# Editing a nanobody against the chaperone NapD

The target, bacterial NapD: MPIAGVVILTREEMTSQVLNQLQNVENVTTYGVHKNNNIVAVFEGQTPKELERINDKLINEVPGILGIYPAYVNYEDVEEQND

The starting nanobody, numbered sequentially along its chain: QVQLQESGGGLVMTGGSLRLSCAVSGRTFGAYNYAWFRQAPGKEREFVSGMLENNGATYSADSVKDRFTISRDKTKNTVYLQMNSLKPEDTAVYYCAAVNPFVFSPTFREDDVKYWGQGTQVTVSS

The two are predicted to dock like this:
């Protein structure tokens, strides 16, 4: 349920390669590319720490990523019981 | 890997002002939230002020609300803490922190911090 919308900024010459590698990453879904090197994606995780781990994994393992920029984080709606 | 280096600490009189700087360097592959924490002698480190990267919203602990302001200059890659109306109880080591960008909260916890600076001493004298 907890999800984060992100923009994955890539080196322009590597956007297709990054997209291909992202297809194989669990808990990551891509929704298109903006301006040739801005990949729109969603991370799914149970906690902000899990989302951070996904973020770090991609940065370390996928050549061509220049940065990952969260645009939206929704994890508070999952736990409406008692705080 | 991100490195944080604080500066601007020192001795200041009660009622005075001081501006802390935190230079952010090293490999940055995206956004972090930024915060200042402090640790007074014999106390646990506590949240002071923080800033969300995605929209620039800032938050401060009640004890420093309206006296301290966090800000960032992206061109200098530097985070600031403007401290006004200083009191002796503000005496502490102040730490800059890079915070998990997936945390959305009016305060940050130590568990949310990914990288810490070395700290800079602020001493407020009577």

All structures and binding outcomes here were computed by a prediction model rather than measured.

## Variant 1: G30K and A31T

With G30K and A31T, the predicted complex was far looser than with the starting design, which remained the parent (the best design so far). Both original CDR1 residues had grazed target I68 and Y69. Larger side chains may have crowded this spot, but the variant gave no reliable pose to inspect.

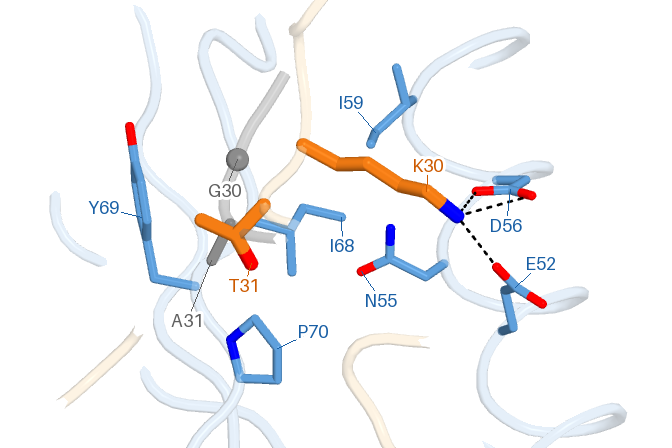
G30K and A31T, with old side chains gray, new ones orange, and target residues including I68 and Y69 blue. Each close-up shows one of several predicted models, with close polar atoms joined by dashes; the text follows the consensus of the predictions, so the two can differ.

## Variant 2: F29H and N54I

Swapped into the parent, F29H and N54I boosted predicted binding, and both were kept. Like the phenylalanine, binder H29 rested against target I59 and formed a backbone hydrogen bond with I68. In CDR2, N54 had lacked a steady partner, whereas isoleucine lay along target P70, A71, Y72 and V73. Covering this largely nonpolar strand plausibly explains the gain, although neither edit was tested alone.

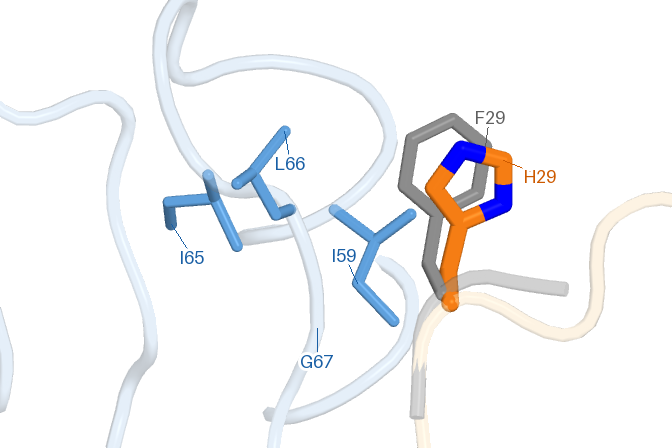
F29H beside target I59, I65, L66 and G67.

## Variant 3: H29M and P101M

H29M with P101M was a large predicted regression from the parent. Binder M29 preserved the histidine's contacts. In CDR3, M101 reached target I68 as well as P70, but neighbouring binder F102 lost its contact with P70. Removing the rigid proline may have unsettled the loop.

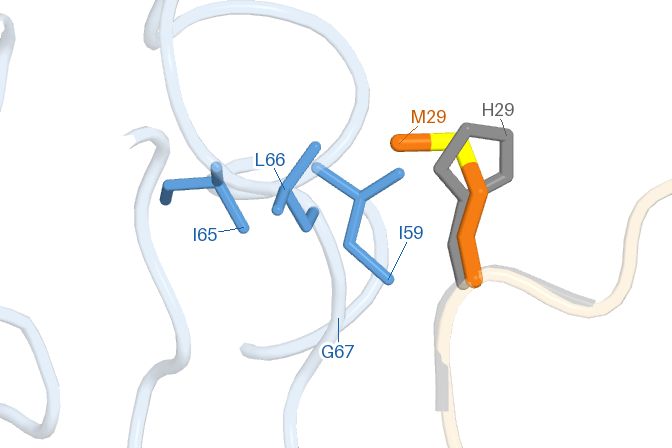
H29M beside target I59, L66 and G67.

## Variant 4: G30Y, Y59V and F102L

G30Y, Y59V and F102L left the binder's modelled hold much looser, with no dependable pose. Binder F102 had occupied a pocket between target strand residues A4, V6, F43 and P70 and helix residues P48, L51, E52 and N55. Leucine may have filled it poorly, though the other edits could also be responsible.

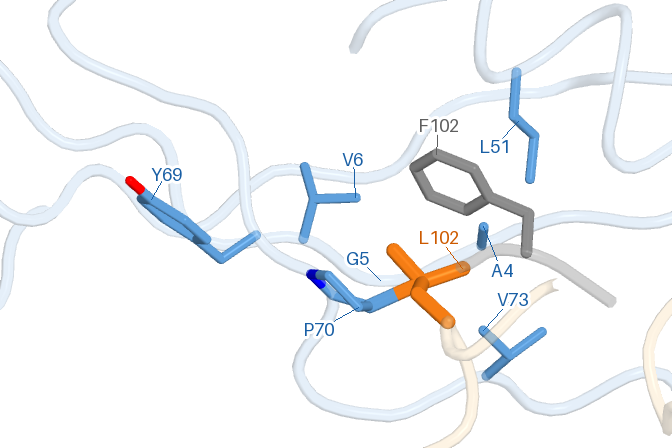
F102L among target A4, V6, L51 and P70.

## Variant 5: Y59R and N100H

Y59R and N100H together strongly destabilized the predicted complex. Binder position 59 had no steady partner before or after. Binder H100 still touched target E52 but lacked the asparagine's hydrogen bond to the P48 backbone. The pose shifted, and binder A31 lost a backbone hydrogen bond with target I68. The small amide may have helped position CDR3.

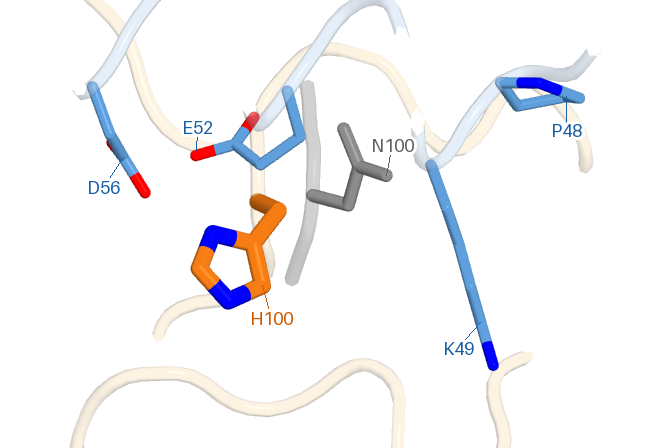
N100H near target P48, K49 and E52.

## Variant 6: R27K, Y59D and F102H

After R27K, Y59D and F102H, computed binding moved sharply downward, and the binder could not be placed reliably. Of the residues replaced, only F102 had steadily engaged the target. A smaller, more polar histidine might suit its mostly hydrophobic pocket poorly.

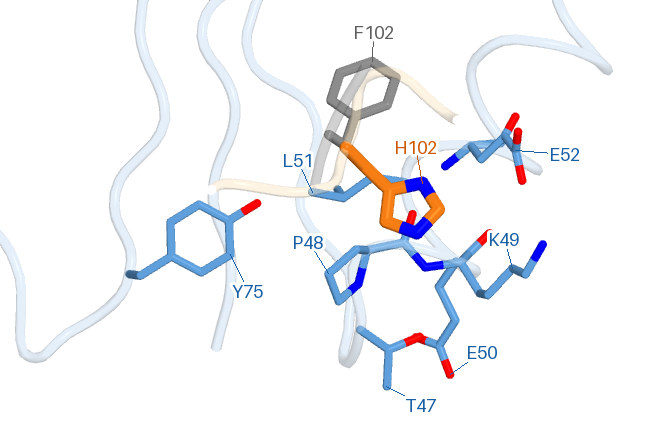
F102H overlaid on the parent's pose, near target P48, L51 and E52.

## Variant 7: F102Y and F104H

The complex bearing F102Y and F104H was predicted to be tighter, and this variant became the parent. Tyrosine retained most pocket contacts and added a hydrogen bond to target N55, plus one from its backbone to Y75. Its ring and hydroxyl seem suited to a greasy pocket with a polar edge. Binder H104 leaned on target V73 and Y75, where phenylalanine had only brushed Y75, so either edit could have helped. Binder A31 again lost its bond to target I68, suggesting that bond was dispensable.

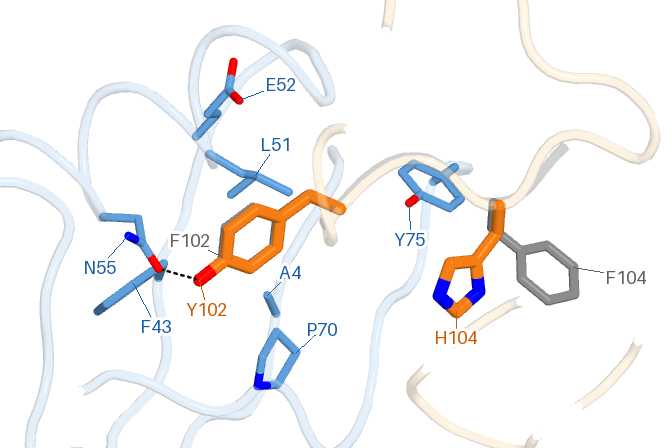
F102Y and F104H with target F43, L51, N55 and Y75.

## Variant 8: G30L and A31P

Introduced into the new parent, G30L and A31P severely impaired predicted binding. Light touches became fuller contacts: binder L30 met target N55 and I68, and binder P31 met target Y69 and P70. These contacts do not explain the loss. Glycine allows unusual backbone angles and proline restricts them, so loop strain is one possibility.

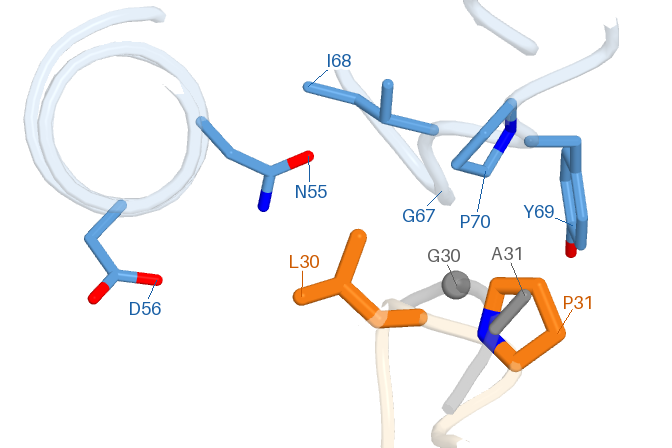
G30L and A31P beside target N55, I68, Y69 and P70.

## Variant 9: G30P and H104R

G30P with H104R marked a steep computed decline from the parent. Arginine kept the histidine's contacts with target V73 and Y75. In CDR1, P30, H29 and A31 gained contacts with target N55, L66 and Y69, respectively, but binder H29 lost its backbone bond to target I68. That pairing may have mattered more than the added packing.

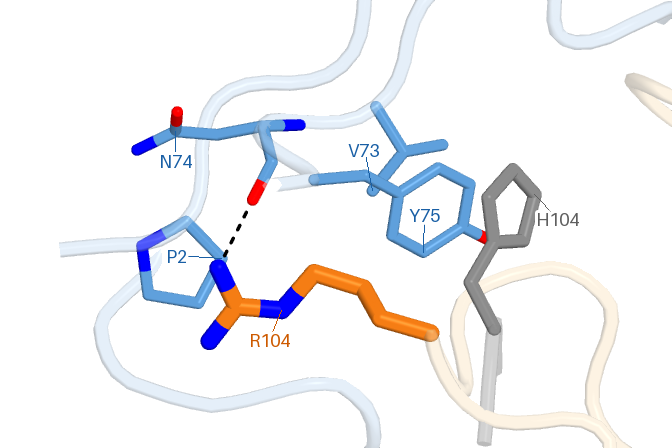
H104R near target V73, N74 and Y75.

## Variant 10: Y102L and D111Y

Y102L and D111Y left the predicted grip far weaker, without a trustworthy pose. Leucine removed both the pocket-filling ring and its hydroxyl. Binder D111 had bonded to target K49 through its backbone, which tyrosine could in principle also do, but the two effects could not be separated.

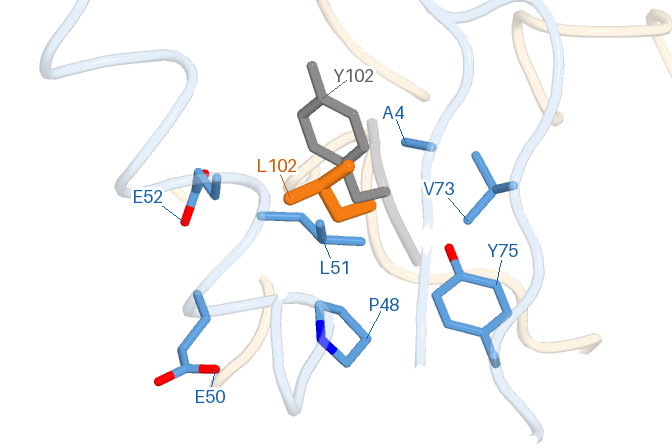
Y102L overlaid on the parent's pose, near target A4, P48 and L51.

## Variant 11: P101T, Y102R and D111Y

P101T, Y102R and D111Y greatly destabilized the modelled complex, and no convincing pose emerged. Burying arginine's charge among target V6, F43 and L51 would probably be costly. Losing binder P101, which had skimmed target P70, may also have loosened CDR3.

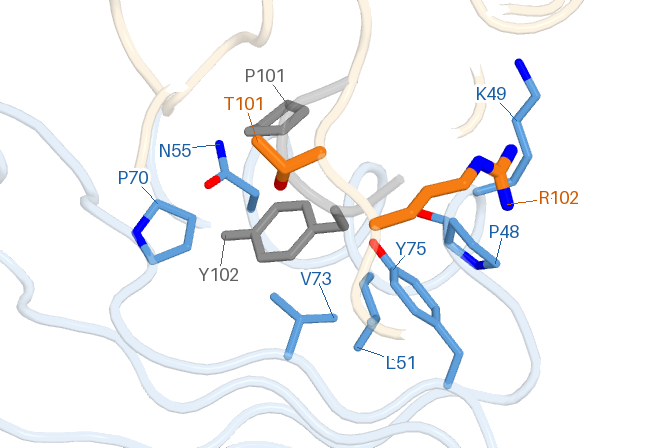
Y102R and P101T overlaid on the parent's pose, near target L51, N55 and P70.

## Variant 12: A31V, E53Q and I54L

With A31V, E53Q and I54L, predicted binding moved upward, and all three were carried forward. Binder V31 settled against target Y69, which alanine had only grazed, and binder Q53 brushed target P70. Leucine kept the isoleucine's contacts with target P70 and A71 but exchanged Y72 for V73, which binder H104 released. A better nonpolar fit along this strand is a reasonable inference, though no single edit can be credited.

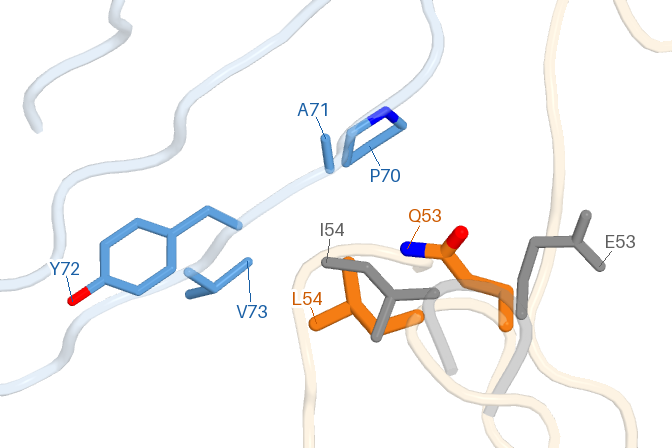
I54L and E53Q along target P70, A71, Y72 and V73.

## Variant 13: H29D and G30Y

The complex carrying H29D and G30Y was predicted to be much looser than the parent's. Aspartate only grazed target I59 and lost the backbone bond with I68, while binder Y102 lost contact with target V6. Binder Y30 hydrogen-bonded to target D56 and touched I59, and binder K114 gained packing against target E52, apparently without compensating.

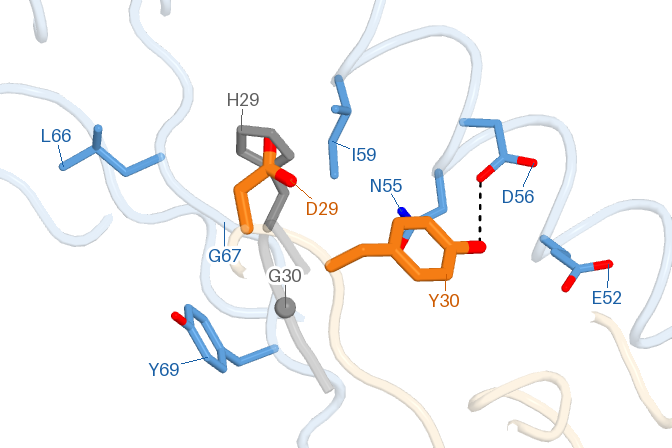
H29D and G30Y near target D56, I59 and L66.

## Variant 14: G30Q and Y102W

Placed in the parent, G30Q and Y102W greatly weakened computed binding. Tryptophan occupied the pocket and reached target V73 but lacked the hydrogen bond to N55. Binder Q30 bonded to target N55 and the I68 backbone, while binder H29 left target I59 and I68 for L66 and Y69. Target P70 also exchanged binder L54 for V31. Either the larger ring or the rearranged CDR1 could account for the decline.

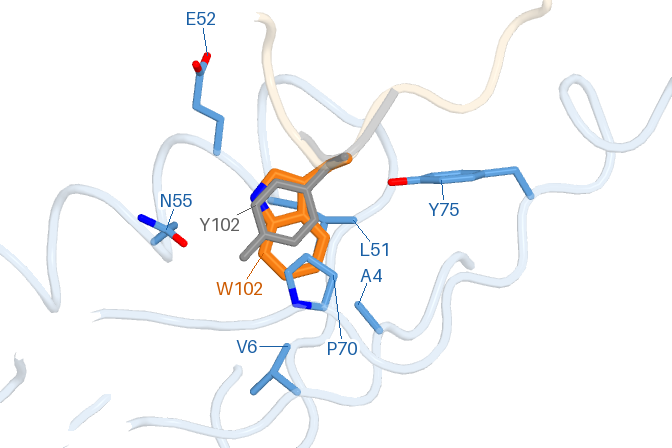
Y102W among target A4, V6, L51 and N55.

## Variant 15: G30L, N100R and Y102F

G30L, N100R and Y102F amounted to a large predicted setback, with no reliable pose. Phenylalanine had fitted the pocket earlier, so the missing hydroxyl seems an insufficient explanation. Replacing binder G30, or the N100 amide that bonded to target P48, probably contributed.

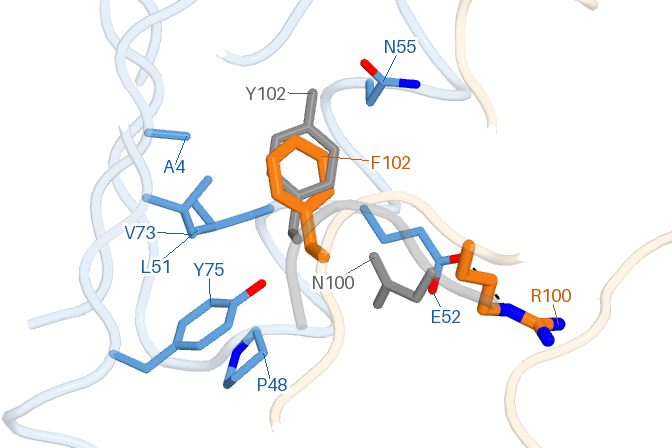
Y102F and N100R near target P48, E52 and N55.

## Variant 16: G30A, L54R and N100T

G30A, L54R and N100T left the expected hold far looser than the parent's, and the pose was uncertain. The edits removed the flexible glycine, introduced charge where leucine had covered target P70, A71 and V73, and took away the amide facing target P48. Any of these could have been costly.

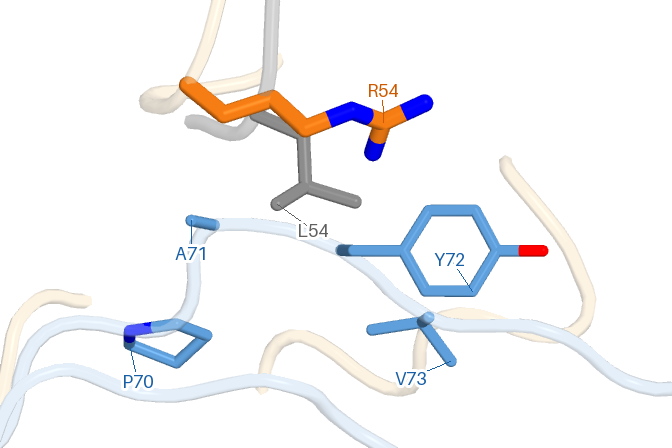
L54R overlaid on the parent's pose, beside target P70, A71, Y72 and V73.

## The final design

Variant 12 was the best overall, carrying F29H, A31V, E53Q, N54L, F102Y and F104H. It was predicted to bind far better than the start, with a confidently modelled interface.

Its sequence: QVQLQESGGGLVMTGGSLRLSCAVSGRTHGVYNYAWFRQAPGKEREFVSGMLQLNGATYSADSVKDRFTISRDKTKNTVYLQMNSLKPEDTAVYYCAAVNPYVHSPTFREDDVKYWGQGTQVTVSS

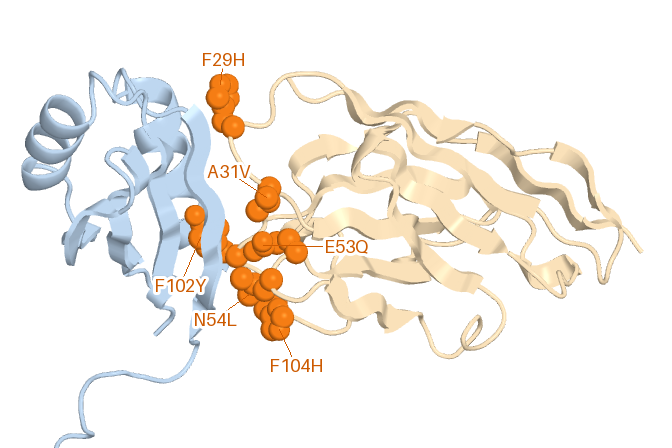
The final complex, with the target pale blue, the binder pale orange and side chains that differ from the start as orange spheres.

## What NapD wants from a binder

The predictions favored an aromatic residue at binder position 102, particularly tyrosine, filling the pocket and bonding to target N55. They also favored leucine or isoleucine at binder 54 and valine at 31, against the target strand from Y69 to V73.

Around this core, binder H29 rested on target I59 and paired with the I68 backbone, binder N100 and V103 engaged target P48, and the backbones of binder H104 and D111 bonded to target Y75 and K49, respectively. Binder K114, never edited, formed salt bridges with target E52 and D56.

The predictions argued against replacing binder G30, N100 or P101, and against leucine, histidine, arginine or tryptophan at 102. Because edits always came in combination, these preferences remain inferences. Overall, the predictions favored adding nonpolar contact while preserving the hydrogen bonds to the backbones of target I68 and P48.